User: The target is a Bacillus transposase.

Target sequence: MKNHDIVNGQILQTNKKWSHLKQNQKNLIAEWLQEEYRGFIAMYLRKPKRFEEEYMIDSVMERMQACDIWIPYVEVKTYFTRKKGKWYRKLESELENRRIEEEEQIRLKNERIGTPIC

Starting binder sequence: SEVEREFRLKFHRPMMRYAGALEAGVTEESVKQLEALVAESKEKKPNYSPEQQELLDTQIKYIDQLLAKV

Here is the predicted structure of the unmutated complex.
Amino acid sequence: MKNHDIVNGQILQTNKKWSHLKQNQKNLIAEWLQEEYRGFIAMYLRKPKRFEEEYMIDSVMERMQACDIWIPYVEVKTYFTRKKGKWYRKLESELENRRIEEEEQIRLKNERIGTPIC
Amino acid sequence: SEVEREFRLKFHRPMMRYAGALEAGVTEESVKQLEALVAESKEKKPNYSPEQQELLDTQIKYIDQLLAKV
């Protein structure tokens, strides 16, 4: 098979928009982007840098390809950029709640059992 | 650079993906993959930039905490 896949990929990048996707396809991409974003913030406790956002988008596009969903990278990036602020604010609240709960569990462990906790 | 791409694609992305899967309850496969990734990433860490090494250290610490709960 010759390099038609590269040419076909470039053609697809110019010809298809986010608005052309079916609603269930949009929902899948949104869910996958949120999974990537949530995972990053849970691990690093900060917003991703530009390169790290590229990792997330590339990962989601790999999943899109496996499900025969195609739009250009720039369309996915535009959607992600539009939504990430809302997702961060939601996650910020959840992260603070987790921190409070973890501190309470450490306090309860220390009071109840007296065993050293690493 | 190609070293940066290796770090991103070989370690950062898979470690993020399997950590998320482990948190979601996909335990057996995620543990196997994470243990392998952590071991290999420690071996390769000196090849990466100081910034990449800090990111990797944070990933390993987080993953070790997740694995300890299994």

Model: All structures and binding effects discussed here are predicted by computation rather than measured in a laboratory.

User: How would M16V change the interaction with the target?

Model: It is predicted to weaken it. Met16, in the binder's first helix, rests against target Gly39, Phe40 and Met43. With valine, the binder cannot be placed reliably. A short, branched side chain probably lacks methionine's reach across this patch, so Met16 stays.

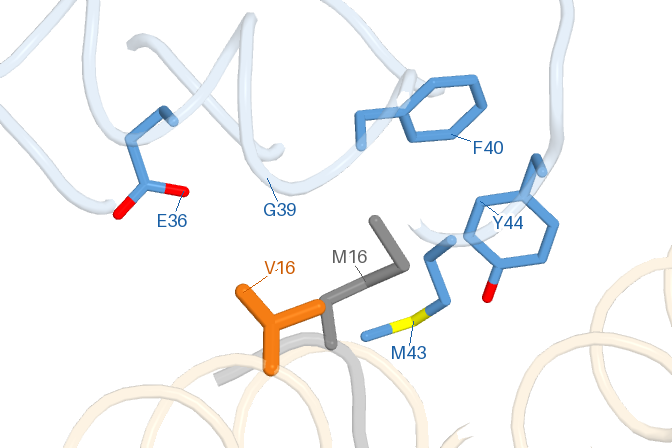
M16V near target Gly39, Phe40 and Met43, with the old side chain gray, the new one orange and target residues blue. Each close-up shows one of several predicted models, with close polar atoms joined by dashes; some don't hold up in repeat predictions, and the text doesn't count them.

User: I'm worried Y62P might wreck binding. Should I be?

Model: Yes, binding is predicted to worsen. Tyr62, in the binder's third helix, covers target Ala42 and Met43, and the variant has no dependable bound arrangement. Proline removes the aromatic ring and tends to disrupt helices, and either effect could be responsible. The working design keeps tyrosine.

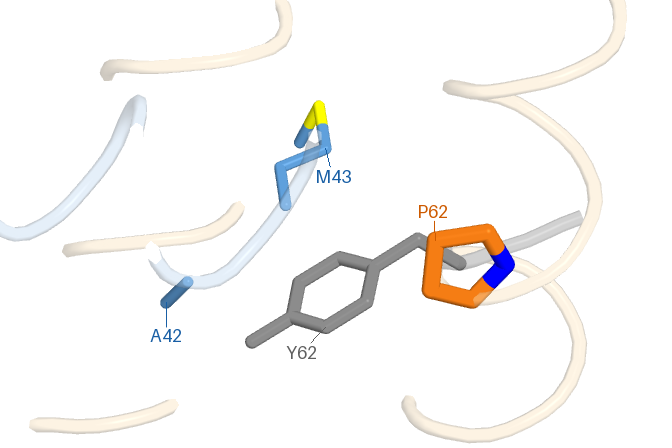
Y62P overlaid on the earlier pose, beside target Ala42 and Met43.

User: With Q59Y, does the binder become less sticky toward the target?

Model: Yes, less sticky, according to the prediction. Binder Gln59 sits in the third helix against target Met43 and Tyr44. How the variant docks is uncertain, but a rigid ring may be too bulky for the space glutamine occupies. The replacement is dropped.

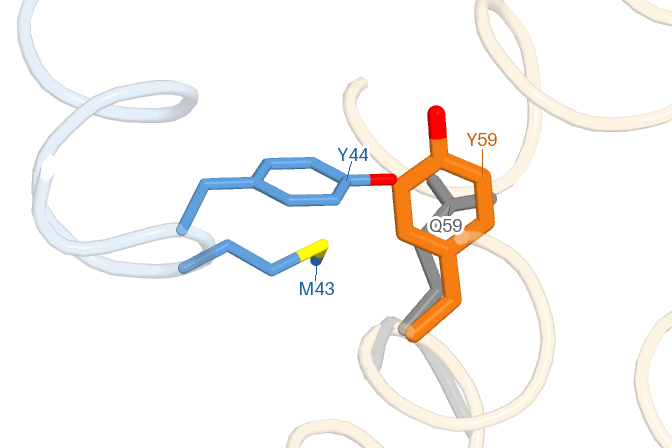
Q59Y overlaid on the earlier pose, beside target Met43 and Tyr44.

User: Say we engineer L55F into the binder. Gain, loss, or no real change in binding?

Model: A predicted loss. Binder Leu55, in the third helix, nestles against target Tyr44 and hydrogen-bonds to it through the backbone. Phenylalanine gives no convincing complex. Although it is also hydrophobic, its larger, flatter shape may upset that close fit. Leu55 remains.

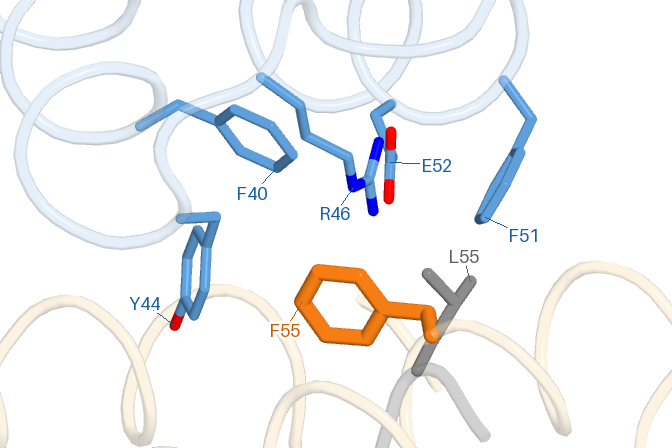
L55F with target Phe40, Tyr44, Arg46 and Phe51.

User: Say whether M16K raises binding.

Model: It doesn't; it lowers predicted binding, and the binder's position becomes uncertain. Lysine has the length valine lacks, but brings a charge to the nonpolar patch at target Gly39, Phe40 and Met43. Together, the two replacements suggest that this site needs both reach and hydrophobicity. Met16 is kept.

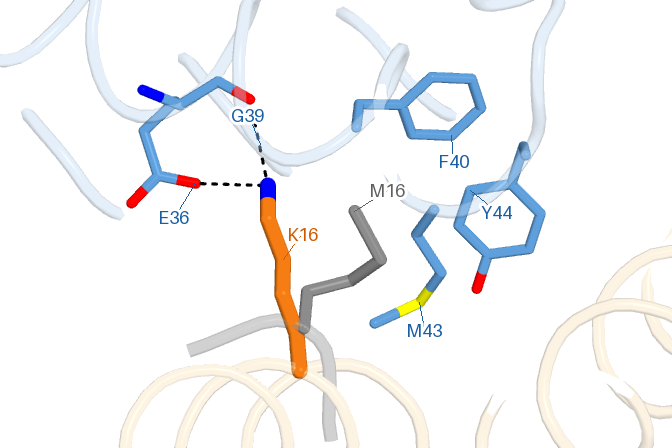
M16K with target Glu36, Gly39, Phe40 and Met43.

User: Could I63M boost the binder's affinity for the target?

Model: No, it is expected to reduce it. Ile63, in the binder's third helix, makes no consistent contact with the target, and the variant has no reliable placement, so contacts don't explain this result. Isoleucine might support the binder's own fold, and it stays.

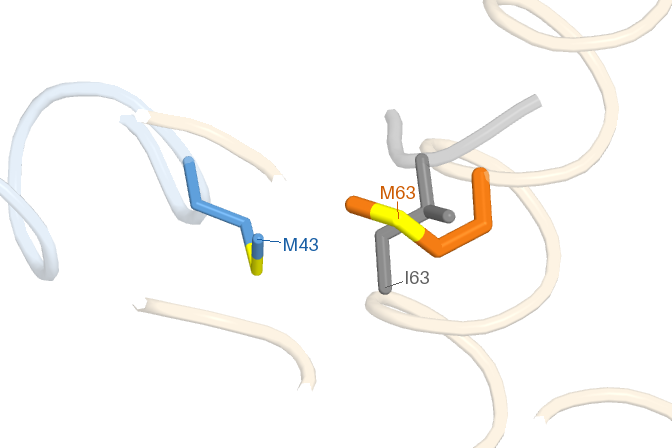
I63M with target Met43.

User: How would R8F change the interaction?

Model: It would weaken it, by the prediction. Arg8, in the binder's first helix, lies against target Tyr55. Phenylalanine could in principle stack on that ring, yet no clear binding mode emerges. Arginine's flexibility and positive charge may suit the tyrosine and its acidic neighbors better. Arg8 is retained.

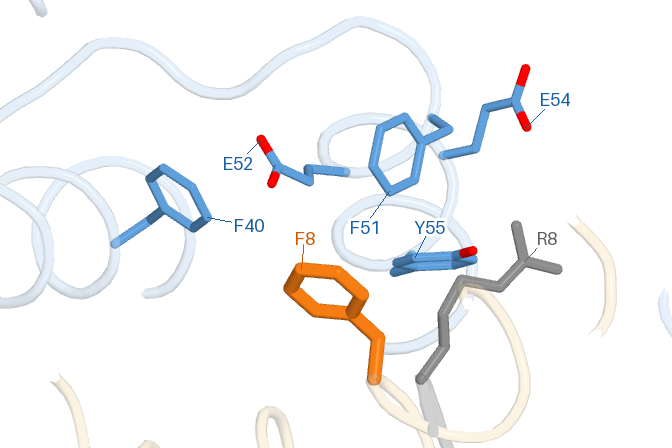
R8F with target Phe51, Glu52, Glu54 and Tyr55.

User: Should I worry that E4F might wreck binding?

Model: Yes, binding is predicted to worsen. Glu4, near the start of the binder's first helix, only grazes target Tyr55, and with phenylalanine the docking is unresolved. So faint a contact offers little explanation for the loss. The working design is unchanged.

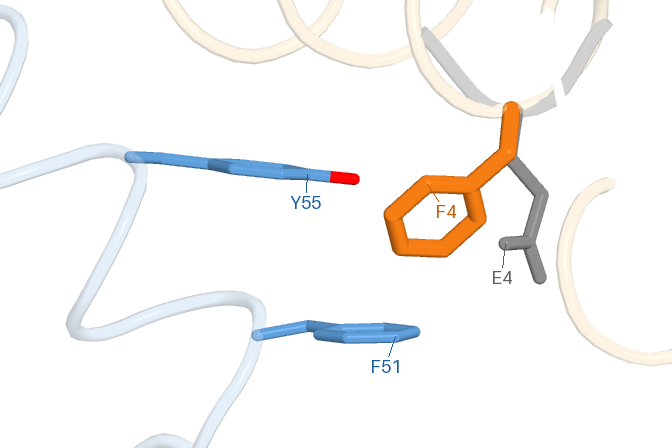
E4F overlaid on the earlier pose, near target Phe51 and Tyr55.

User: With E4A, does the binder become less sticky?

Model: Yes, it is modelled as less sticky, with no settled position on the target. Alanine is small and favors helices, so excess bulk cannot account for both losses here. Binder Glu4 may contribute through its charge or polarity despite its marginal contact with target Tyr55. It stays in place.

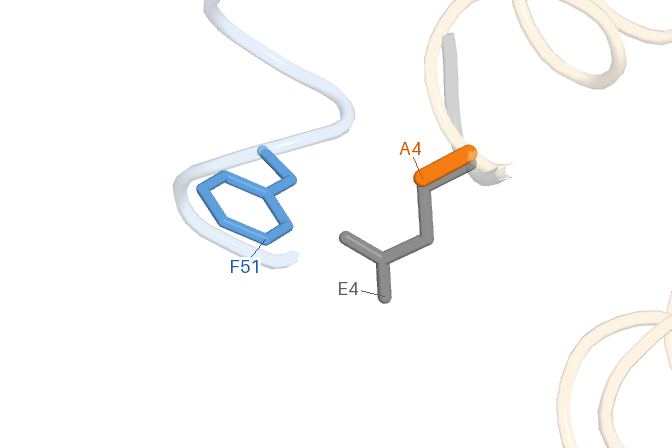
E4A overlaid on the earlier pose, near target Phe51.

User: Say the next step is Y62F. Gain, loss, or no real change?

Model: No real change in computed binding. Binder Phe62 still leans on target Met43, although the contact with target Ala42 is gone. This suggests that the ring does most of the work and the hydroxyl is dispensable. With no clear advantage to the replacement, the working design keeps Tyr62.

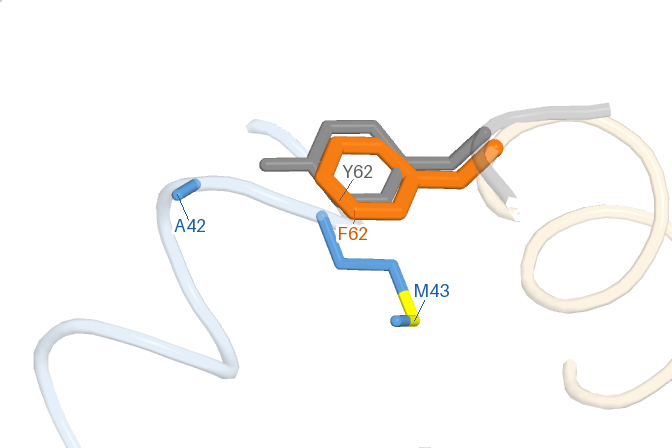
Y62F beside target Ala42 and Met43.

User: Say whether Y62S raises binding.

Model: It doesn't; predicted binding falls, and the complex becomes poorly defined. Serine offers a hydroxyl but is probably too small to cover target Ala42 and Met43. That fits the phenylalanine result in pointing to the ring as the useful part. Serine is not carried forward.

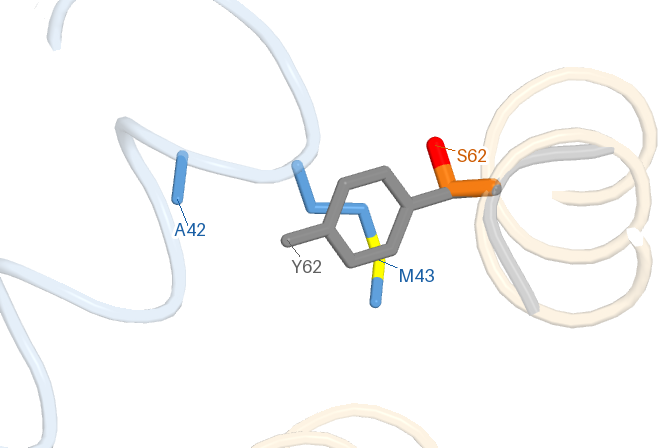
Y62S overlaid on the earlier pose, beside target Ala42 and Met43.

User: Could E4P boost affinity?

Model: No, it is predicted to reduce it, leaving no trustworthy bound structure. Proline might disturb the binder's first helix, but phenylalanine and alanine lose here too, so the missing glutamate is the simpler inference. Its glancing contact with target Tyr55 doesn't settle the matter. Binder Glu4 remains.

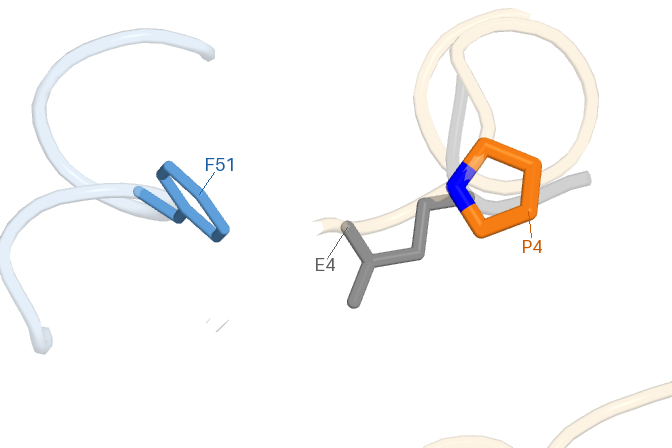
E4P overlaid on the earlier pose, near target Phe51.

User: How would T58I change the interaction with the target?

Model: It is predicted to strengthen it greatly. Thr58, in the binder's third helix, touches target Tyr44, whereas isoleucine reaches both Met43 and Tyr44. Trading a hydroxyl for more hydrocarbon probably covers these hydrophobic side chains better, and isoleucine also suits a helix better than threonine. Elsewhere, binder Arg17 gains a hydrogen bond to target Ser59 and a salt bridge with target Glu62. T58I enters the working design.

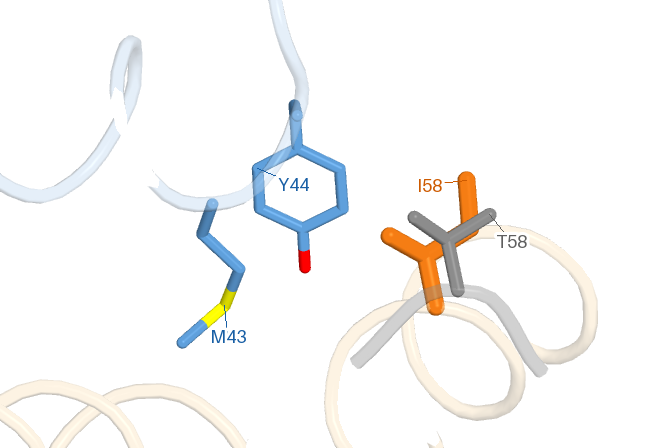
T58I beside target Met43 and Tyr44.

User: I'm worried that adding H12R might wreck binding. Should I be?

Model: Yes, binding is predicted to worsen sharply. In the working design, His12 of the first helix sits against target Tyr55. With arginine, the binder finds no credible docking position. A long, charged side chain may not fit where the compact ring does. His12 stays.

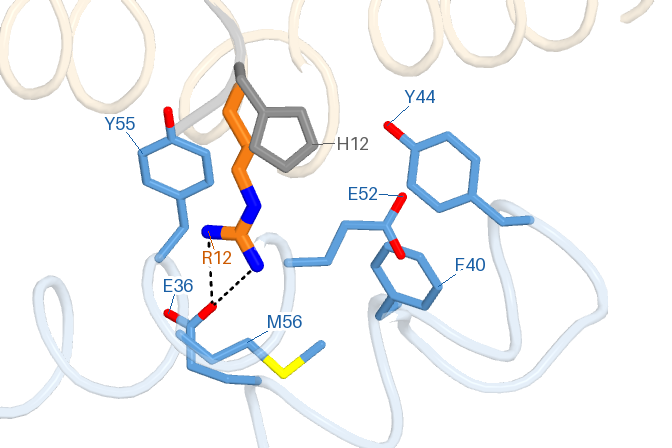
H12R with target Phe40, Tyr44, Glu52 and Tyr55.

User: With R13N, does the binder become less sticky toward the target?

Model: No, it is predicted to become stickier. Arg13, in the binder's first helix, touches target Ser59 and forms a salt bridge with target Glu62. Asparagine instead hydrogen-bonds to the backbone of target Tyr55, while binder Arg17 also loses its bridge to target Glu62. A short link to the backbone may be worth more than these charge pairs, which tie down flexible side chains and compete with water. R13N joins T58I in the working design.

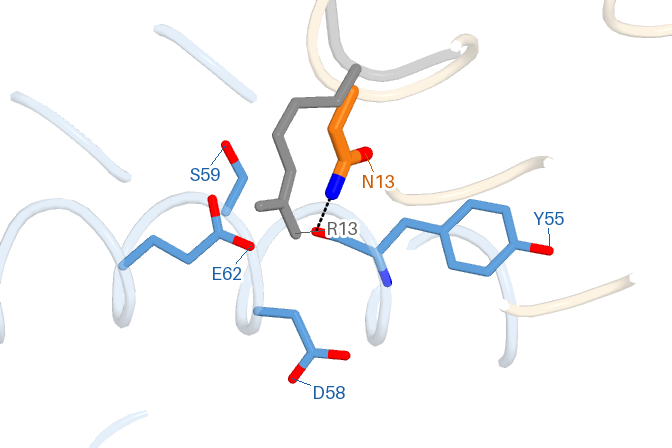
R13N with target Tyr55, Asp58, Ser59 and Glu62.

User: Say we engineer Y62R into that design. Gain, loss, or no real change?

Model: A loss in modelled binding. Binder Arg62 keeps the contact with target Met43, but gives up Ala42 and lies near the target's Arg98, another positive charge. Losing the ring probably hurts, as with serine and proline, and repulsion may add to the cost.

Contacts change along the first helix too. Binder Asn13 loses its hydrogen bond to the target backbone, and binder Arg8 trades its salt bridge with target Asp58 for packing there and a hydrogen bond to target Ser59. Binder Arg5 gains a salt bridge with target Glu62, and binder Arg17 no longer has its charge near target Arg63, but these apparently don't compensate. Tyr62 is kept.

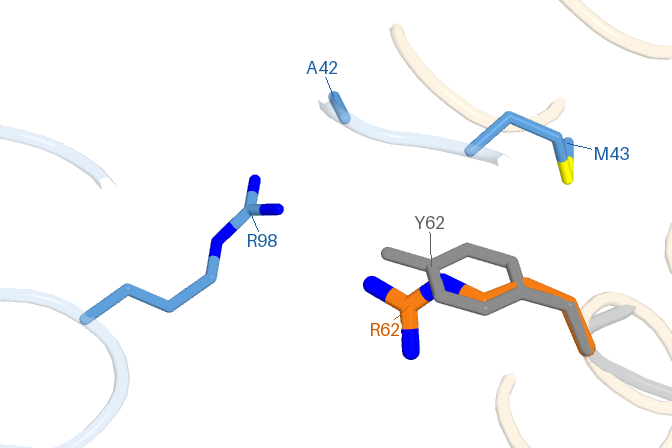
Y62R near target Ala42, Met43 and Arg98, with the old binder overlaid on the new pose.

User: Say whether H12M raises binding.

Model: It doesn't; it lowers predicted binding by a large margin. Binder His12 now contacts both Tyr44 and Tyr55 of the target, and methionine leaves the bound arrangement in doubt. Since charged and neutral flexible chains both fare badly, histidine's ring shape or hydrogen-bonding ability probably matters. The working design retains it.

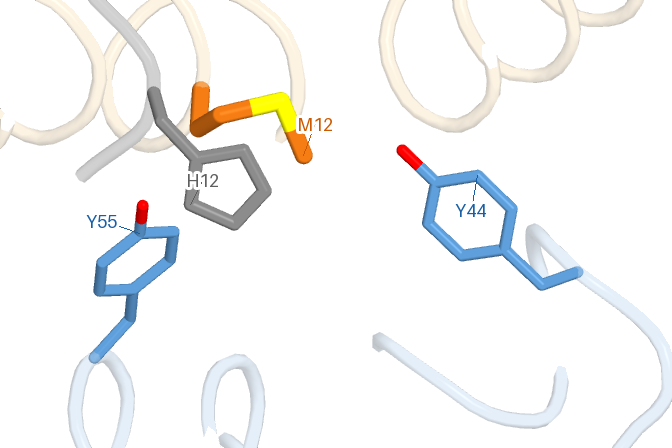
H12M beside target Tyr44 and Tyr55.

User: Could R17L boost the binder's affinity?

Model: No, binding is expected to stay about level. Arg17, in the binder's first helix, hydrogen-bonds to the side chain and backbone of target Ser59, but also lies against the like-charged target Arg63. Leucine makes no lasting target contact, and the binder shifts. Binder His12 loses its contacts with target Tyr44 and Tyr55. Binder Arg8 moves its salt bridge from target Asp58 to Glu62, while packing against that Asp58 and hydrogen-bonding to target Ser59. The gains and losses may cancel, and Arg17 stays.

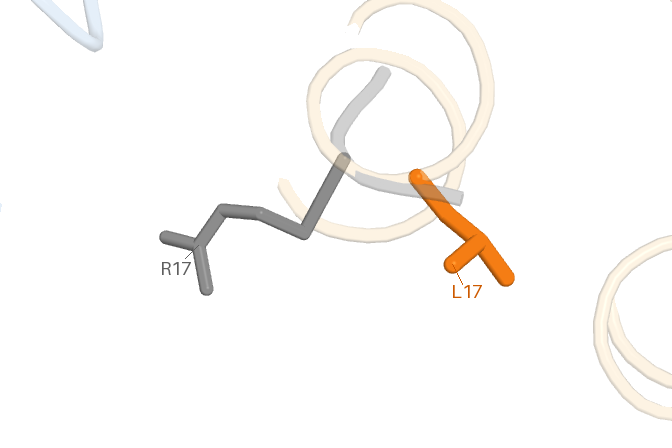
R17L, with the old binder overlaid on the new pose and no target residue close enough to be drawn.

User: Which design is best overall?

Model: The one carrying T58I and R13N. It is predicted to bind far better than the starting design, and its interface is modelled with confidence.

Final binder sequence: SEVEREFRLKFHNPMMRYAGALEAGVTEESVKQLEALVAESKEKKPNYSPEQQELLDIQIKYIDQLLAKV

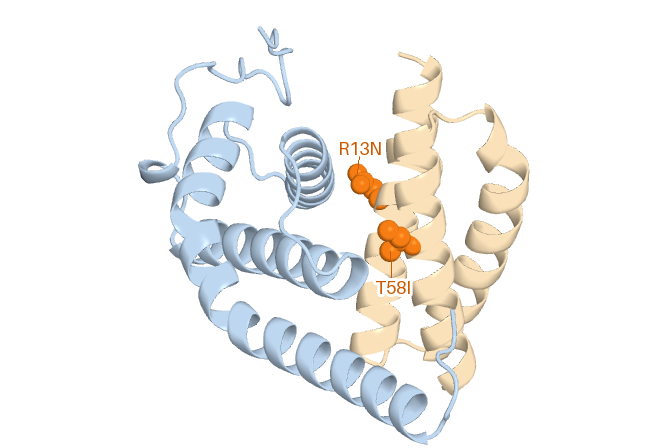
The final complex, with the target pale blue, the binder pale orange and the T58I and R13N side chains as orange spheres.

User: What does this target want from a binder?

Model: The predictions favor close, largely hydrophobic coverage of target Met43 and Tyr44. On the binder, that means a long nonpolar Met16, aliphatic Leu55 and Ile58, glutamine at 59 and an aromatic ring at 62, either tyrosine or phenylalanine.

Around target Tyr55, they favor more polar partners. Binder His12 contacts both target tyrosines, and a short amide at binder position 13 reaches the target backbone. Binder Arg8 lies on target Tyr55 and pairs with target Asp58, while binder Glu4 hydrogen-bonds to that tyrosine in the final model. Binder Phe7 also touches it, and binder Glu51 pairs with target Lys49, though neither is tested by a replacement.

The predictions argue most strongly against replacing binder His12. They also disfavor a short or charged side chain at binder position 16, aromatic replacements at 8, 55 or 59, and losing the ring at 62. Even where starting contacts are faint or absent, as at binder Glu4 and Ile63, they favor keeping the original residues.